# Nanobody mutants against a phage gp6-like head-tail connector protein

Target, the gp6-like head-tail connector protein from Mycobacteriaceae: MAAVTATQLGAYLNRTLNTTQADAVITMVTSLAESYTRGVGFTDHIPNSEIAAVVLGASARVISNARGLEFSEQYGPQSVAFHAAFGSWTVAEVFCLNRFRRRSA

Starting nanobody, numbered sequentially along the chain: DVQLVESGGGVVQPGGSLRLSCVASGYIYGILVWGWYRQAPGKEREKVAHIRIVGDTEYADSAKGRFTISRDESKNTVYLQMNSLRPEDTAAYYCRADSLRYGKAYWGQGTLVTVSS

The two are predicted to dock like this:
């Protein structure tokens, strides 16, 4: 299991990314996925490979929608802009994440 | 590197309230979880509360209903509002941040809370 990284995201998008922005986006998307599954599929906040693929794709989607995000140096305003760029999980993303949305132990 | 500085500790009577603050500085863009831990003399450090960057909170049983963790994103500050304090809440309270960039945990130096009659 390995965290999704800014390097992976840049490679996925075939783009040089602002590392601060990429780290912030990945962190938010990873945390949203962990909330959605209630921690199922995560170990110490690190997703399994299936959830990591969702996080990578969703992070790429957010970054691609982020042309209106101009707050690259401050985290606070970026959180509001993140939610605008993220919107909601896509149907495909929910379909995958629902496999890990089980009741507690 | 992330630096965490706690404040707001002190001496208070049973039933009183305190608000702890933890200000973060440095490279904060990978932090997933912020938390408060405490350690009473002769005891192991224990989780009190945490808040995930997306806002979800979790509390230890001993804190539920009395303590509230919150975060002011614009100030990079995490708070612990402690109400209805009891002598058994006496401890050093530590702020913790967990980083996505390899489960690295950062700790503050602690702030002392003493609840005495």
């Amino acid at each position: 299991m390995a965290a999704v990284t800014a390097t992976q995201l840049g490679a996925y998008l075939n783009r040089t990314l602002n590392t601060t922005q990429a780290d912030a986006v990945i962190t938010m998307v990873t945390s949203l996925a962990e909330s959605y599954t209630r921690g199922v599929g995560f170990t110490d906040h690190i997703p399994n490979s299936e959830i990591a693929a969702v996080v990578l794709g969703a992070s790429a989607r957010v970054i691609s929608n982020a042309r209106g995000l101009e707050f690259s140096e401050q985290y606070g305003p970026q959180s509001v802009a993140f939610h605008a760029a993220f919107g909601s999980w896509t149907v495909a993303e929910v379909f995958c994440l629902n496999r890990f949305r089980r009741r507690s132990a | 590197d992330v630096q965490l500085v706690e404040s707001g500790g002190g001496v208070v009577q049973p039933g009183g309230s305190l608000r702890l603050s933890c200000v973060a500085s440095g490279y904060i863009y990978g932090i997933l979880v912020w938390g408060w831990y405490r350690q009473a003399p002769g005891k192991e450090r224990e989780k009190v509360a945490h808040i995930r960057i997306v806002g979800d909170t979790e509390y230890a049983d001993s804190a539920k209903g009395r303590f509230t963790i919150s975060r002011d994103e614009s100030k990079n500050t995490v708070y612990l509002q402690m109400n209805s304090l009891r002598p058994e809440d006496t401890a050093a309270y530590y702020c913790r941040a967990d980083s996505l960039r390899y489960g690295k945990a950062y700790w503050g130096q602690g702030t002392l809370v003493t609840v005495s009659s």

All structures and binding effects here were predicted from modelled interfaces, not measured.

## Near target Met28, Thr27 and Asp23

The first mutant was Val54→Leu + Leu100→Tyr. Val54 in CDR2 had touched target Met28, Ser31 and Leu32, and Leu100 in CDR3 target Ala3, Ile26 and Thr27. The pair was expected to make binding neither stronger nor weaker, and was not kept. Leu54 reached target Ser79 and Phe82, while Tyr100 kept the same neighbours. Small losses elsewhere may have offset the added reach.

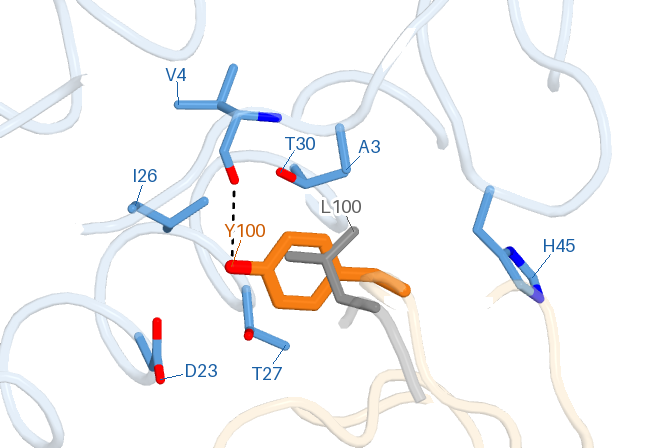
Leu100→Tyr near target Ala3, Ile26 and Thr27, with the old side chain gray, the new one orange and target residues blue. Dashes in these pictures mark polar contacts in a single prediction; some don't hold up in repeat predictions, and the text doesn't count them.

Next came Arg101→Lys in CDR3, where arginine had formed a salt bridge with target Asp23. Binding rose, per the model, making this the best design so far. Lysine kept the bridge and also packed against Asp23, so the slimmer cation may fit this spot more closely.

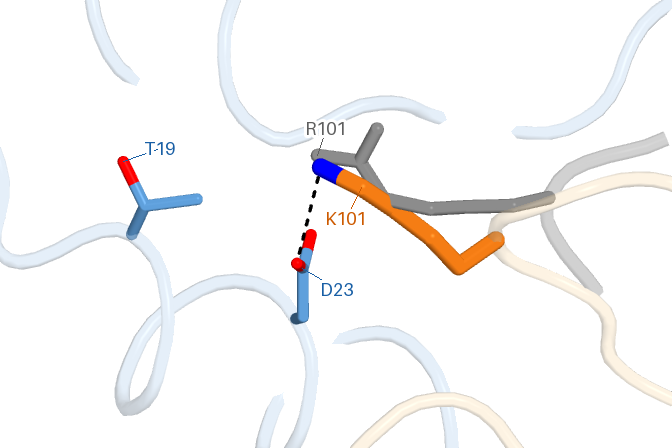
Arg101→Lys beside target Thr19 and Asp23.

## Around target His45

Leu32→Val + Asp98→Phe changed a CDR1 residue resting on target His45 and a CDR3 residue with no steady contact. The modelled complex seemed more tightly bound, and both mutations were carried forward. Val32 touched target Thr27, Ser31 and His45, and Phe98 packed on target Asp44 and His45. Added packing and removal of an acid near Asp44 were both plausible reasons, though neither mutation was isolated.

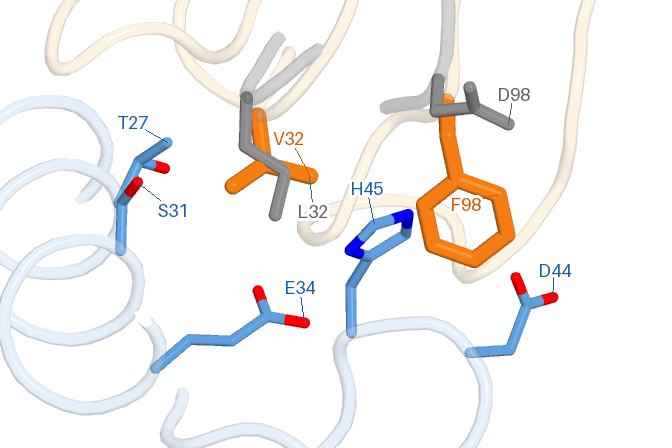
Leu32→Val and Asp98→Phe among target Thr27, Ser31, Asp44 and His45.

Phe98→Leu replaced the ring lying against target Asp44 and His45. There was reason to expect unchanged binding, so phenylalanine stayed. Leucine touched only His45, suggesting that a nonpolar side chain there sufficed without being aromatic.

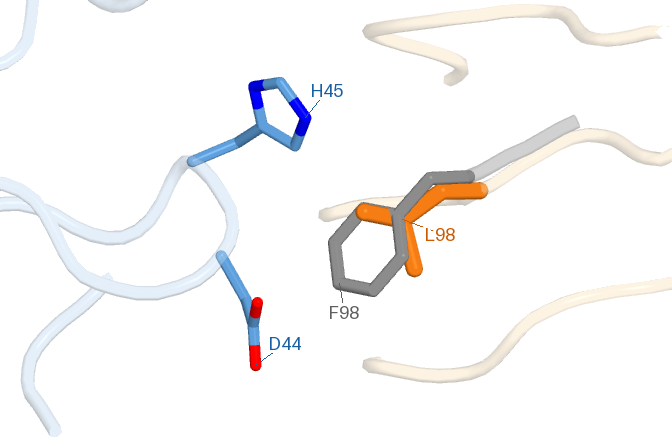
Phe98→Leu beside target Asp44 and His45.

## Along the target helix from Asp23 to Ser35

Ile53→Thr altered a CDR2 residue packed on target Thr27 and Met28. Predicted binding dropped sharply. Threonine retained only Met28, and neighbouring Arg52 lost its hydrogen bonds to target Ser31. A hydroxyl probably suited this nonpolar contact poorly.

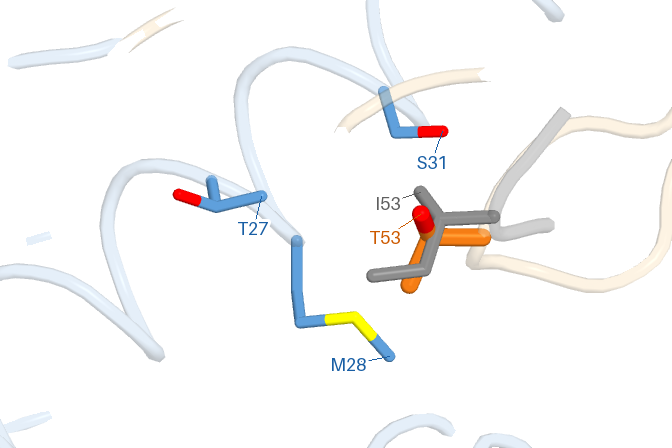
Ile53→Thr facing target Thr27, Met28 and Ser31.

In Gly30→Tyr + Phe98→Lys, the CDR1 glycine had only grazed target Thr27, while Phe98 had covered target Asp44 and His45. The modelled complex seemed more loosely bound. Tyr30 packed on target Asp23 and Lys98 formed a salt bridge with Asp44, but Arg52 lost its hydrogen bonds to target Ser31 and Ser35. The new contacts may have come at the expense of CDR2's fit.

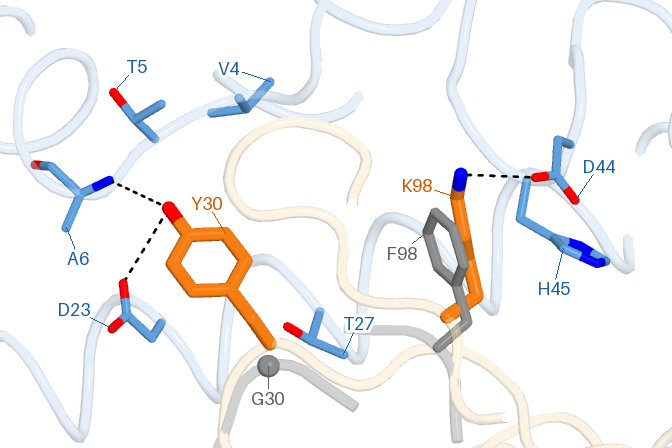
Gly30→Tyr and Phe98→Lys near target Asp23, Thr27, Asp44 and His45.

Arg52→Tyr + Leu100→Phe followed. Arg52 had hydrogen-bonded to target Ser31 and Ser35 and formed a salt bridge with target Glu34, while Leu100 had touched target Thr27, Thr30 and His45. Binding was expected to be much weaker, and no reliable pose emerged. Losing arginine's charge was a likely cause, though the bulkier residue at 100 could have contributed.

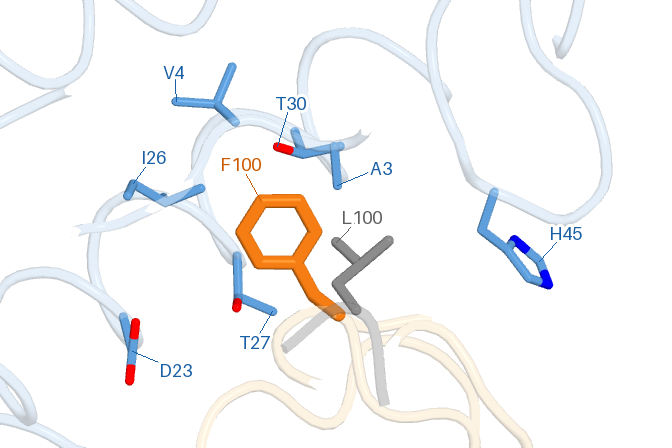
Leu100→Phe, laid onto the earlier design's pose, near target Thr27, Thr30 and His45.

## CDR2 and the far end of CDR3

Val54→Leu + Gly103→Glu changed a valine touching target Ser31 and Leu32 and a CDR3 glycine without a steady partner. Binding rose in the model, and this became the best design so far. Leu54 spanned target Met28, Leu32, Ser79, Phe82 and His83, apparently filling a largely hydrophobic patch. Glu103 hydrogen-bonded to the backbone of target Ala3 and packed on target Ile46. Leu54 had brought no net gain alongside Tyr100, so the credit could not be assigned to it alone.

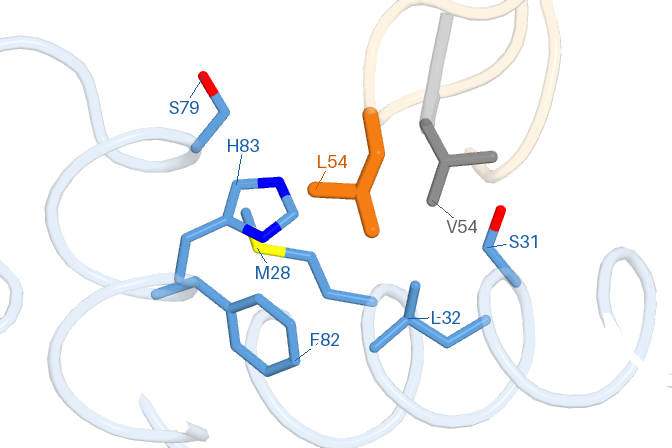
Val54→Leu among target Met28, Leu32, Ser79, Phe82 and His83.

Arg52→Lys + Glu103→Tyr replaced the arginine engaging target Ser31, Glu34 and Ser35 and the glutamate at target Ala3 and Ile46. The predicted complex seemed looser. Lys52 kept only the Glu34 salt bridge, and Tyr103 traded the Ala3 hydrogen bond for one to target Asp44. Lysine lacks arginine's broad, multi-donor head, which may have mattered, as may the loss at Ala3.

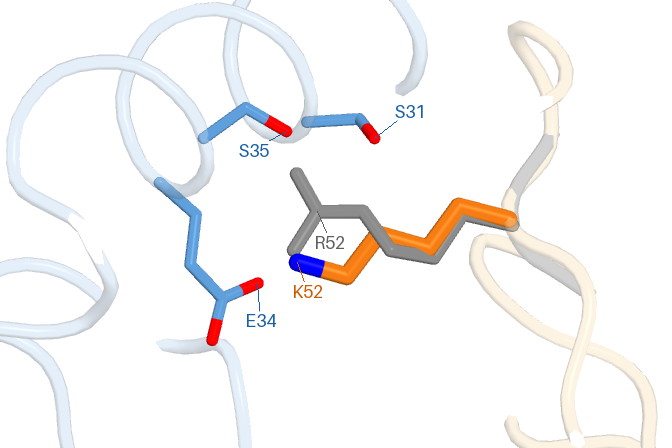
Arg52→Lys beside target Ser31, Glu34 and Ser35.

Leu54→Glu put an acid where leucine had reached from target Met28 and Leu32 to Phe82 and His83. There was reason to expect far weaker binding. Glu54 hydrogen-bonded to target Ser31 but left most of the patch. The pose shifted, and the binder's Tyr27 and Tyr29 lost contacts with target Asp23 and Thr20, respectively. Burying a charge among nonpolar side chains was probably too costly.

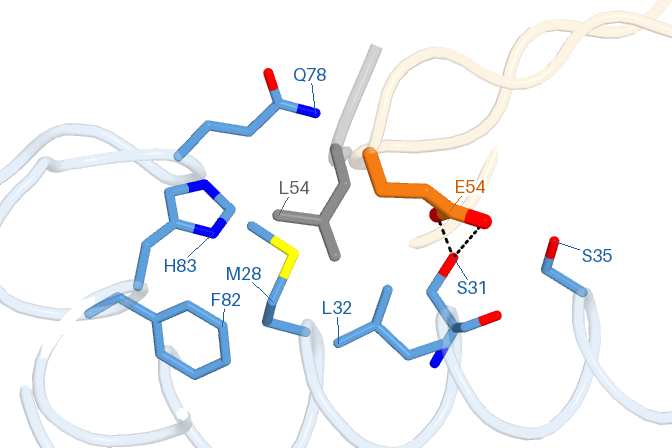
Leu54→Glu near target Met28, Ser31, Leu32 and Phe82.

The next mutant was Val33→Ser + Glu103→Phe. Val33 in CDR1 had packed on target His45, and Glu103 had bonded to the backbone of target Ala3. Binding dropped, per the model. Ser33 still touched His45, and Phe103 packed on target Ala3, Thr5 and Ile46 without the hydrogen bond. Both aromatic replacements at 103 lost that bond and the contact between Leu100 and Ala3, hinting at a shared cause, although each came with another mutation.

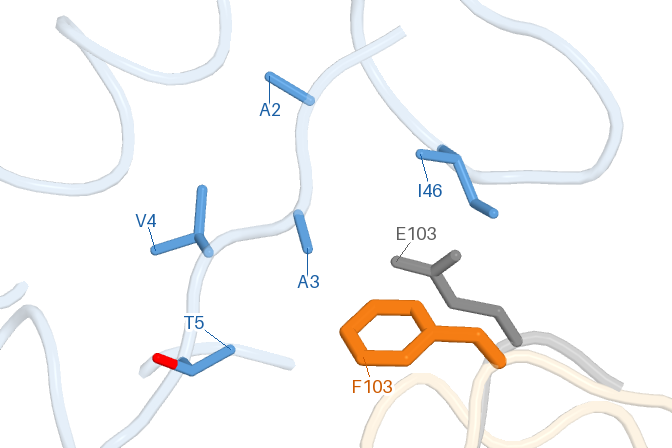
Glu103→Phe near target Ala3, Thr5 and Ile46.

Arg52→Ser + Phe98→Thr shortened the side chains contacting target Ser31, Glu34 and Ser35 and target Asp44 and His45, respectively. The complex seemed much more loosely bound in prediction, with no trustworthy placement of the nanobody. Serine cannot form the Glu34 salt bridge, and threonine offers less nonpolar surface, so either could have hurt.

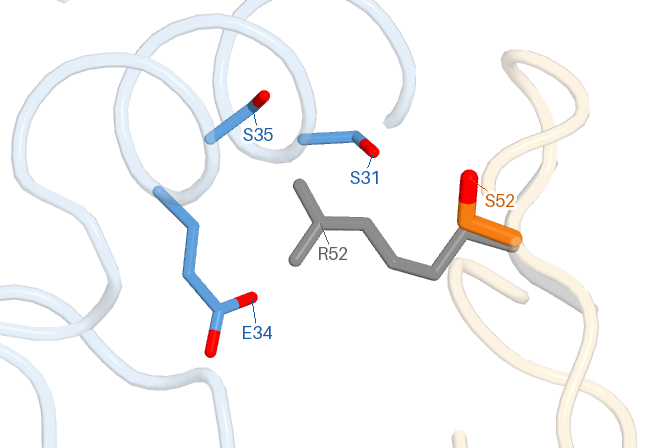
Arg52→Ser, laid onto the earlier design's pose, beside target Ser31, Glu34 and Ser35.

## CDR1 and the neighbouring loops

Gly30→Ser + Leu54→Met changed the glycine brushing target Thr27 and the leucine in the patch around target Met28 and Phe82. Binding was expected to be about the same, and neither was kept. Ser30 made only glancing contacts, while Met54 retained all of leucine's partners except target Ser79, consistent with a need for a long nonpolar side chain. Arg52 lost its hydrogen bonds to target Ser31 at no evident cost, so those bonds alone were unlikely to explain the earlier declines.

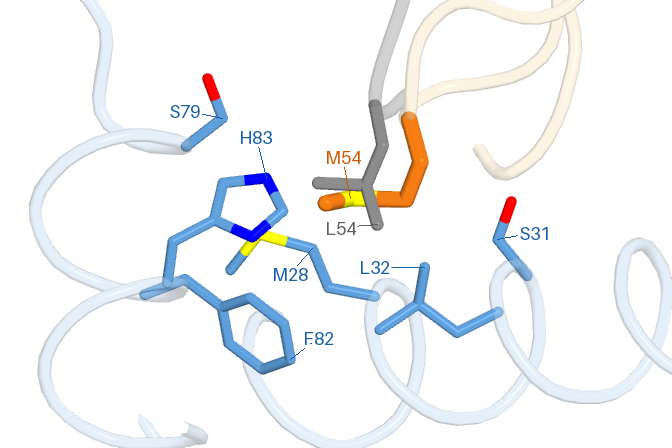
Leu54→Met among target Met28, Leu32, Phe82 and His83.

Arg52→Asn + Leu100→Ser removed the arginine paired with target Glu34 and the leucine packed on target Ala3, Thr30 and Ile46. Predicted binding fell steeply, and the model settled on no dependable pose. The loss of charge at 52, of nonpolar bulk at 100, or both could have been responsible.

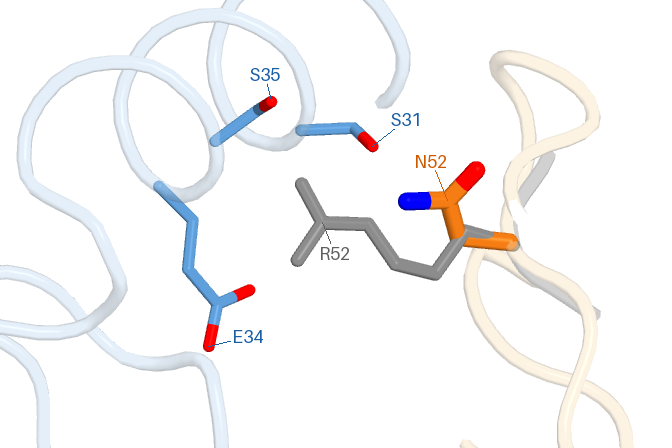
Arg52→Asn, laid onto the earlier design's pose, near target Ser31, Glu34 and Ser35.

In Tyr27→Glu + Ile53→Val, the CDR1 tyrosine had packed on target Thr20 and Asp23 and hydrogen-bonded to the latter, while Ile53 had touched target Thr27 and Met28. The modelled complex seemed just as tightly bound, and the pair was not adopted. Val53 kept both contacts, unlike the similarly sized threonine, which pointed to polarity as the earlier problem. Glu27 sat near the like-charged Asp23, and the contacts did not explain why this was tolerated.

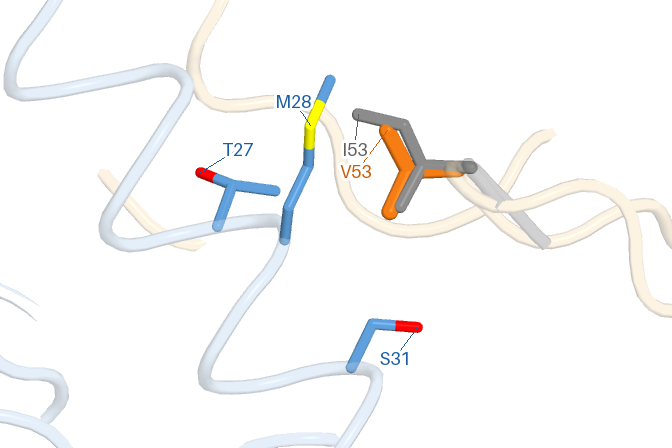
Ile53→Val facing target Thr27, Met28 and Ser31.

Tyr27→Leu + Arg52→Asn replaced the tyrosine at target Thr20 and Asp23 and the arginine at target Ser31, Glu34 and Ser35. There was reason to expect much weaker binding, and the pose could not be determined with confidence. Since Tyr27 had just appeared replaceable, position 52 was the likelier cause.

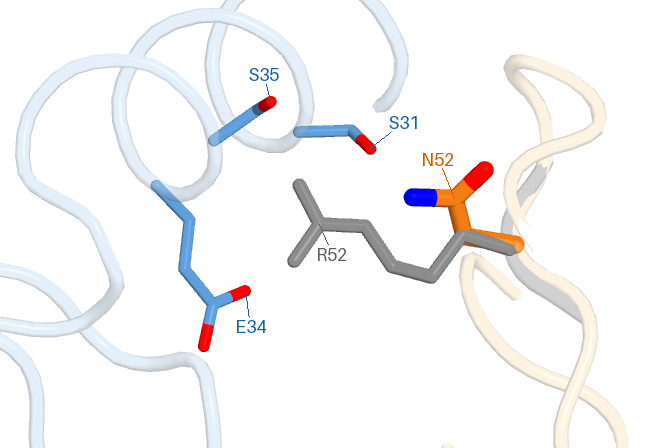
Arg52→Asn, overlaid on the earlier design's pose, with target Ser31, Glu34 and Ser35.

Val32→Ile enlarged the CDR1 residue touching target Thr27, Ser31 and His45. Binding held steady, per the model, and valine was retained. Isoleucine added a contact with target Thr30, so the site seemed to have room for another carbon without rewarding it.

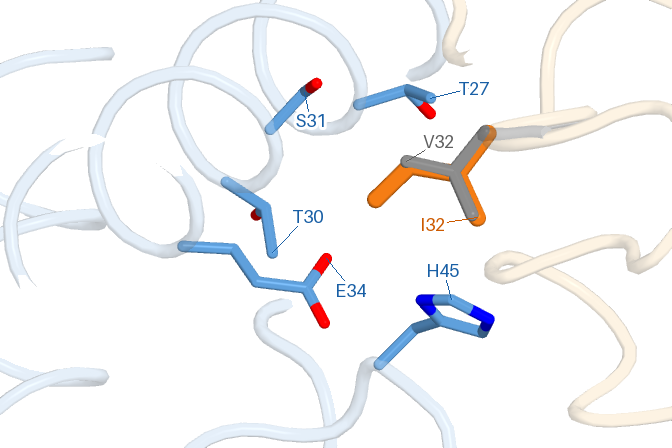
Val32→Ile among target Thr27, Thr30, Ser31 and His45.

## What the target wants from a binder

The best design overall carried Leu32→Val + Val54→Leu + Asp98→Phe + Arg101→Lys + Gly103→Glu. It had a confidently modelled interface and was predicted to bind far better than the start.

Final nanobody: DVQLVESGGGVVQPGGSLRLSCVASGYIYGIVVWGWYRQAPGKEREKVAHIRILGDTEYADSAKGRFTISRDESKNTVYLQMNSLRPEDTAAYYCRAFSLKYEKAYWGQGTLVTVSS

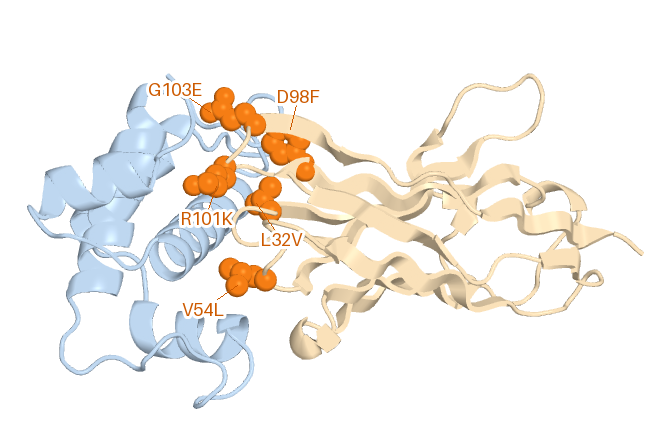
The final complex, with the target pale blue, the binder pale orange and side chains that differ from the start as orange spheres.

The predictions favored arginine at binder position 52, against target Ser31, Glu34 and Ser35. Every mutant lacking it fared worse, and those without a positive charge there had no reliable pose, though all carried a second mutation. Beside it, they favored isoleucine or valine at 53 on target Thr27 and Met28, and leucine or methionine at 54 in the patch around target Leu32 and Phe82.

Around target His45, the model favored valine or isoleucine at binder position 32 and phenylalanine or leucine at 98. It preferred lysine to arginine at 101, opposite target Asp23. With less certainty, it favored keeping Leu100 and having Glu103 bond to the backbone of target Ala3.

The clearest changes to avoid, by prediction, were a polar residue at 53, an acid at 54 and loss of Arg52, with weaker evidence against aromatics at 103. New salt bridges to target Asp44 appeared only in mutants predicted to bind less well, so an added charge pair was no guarantee of improvement.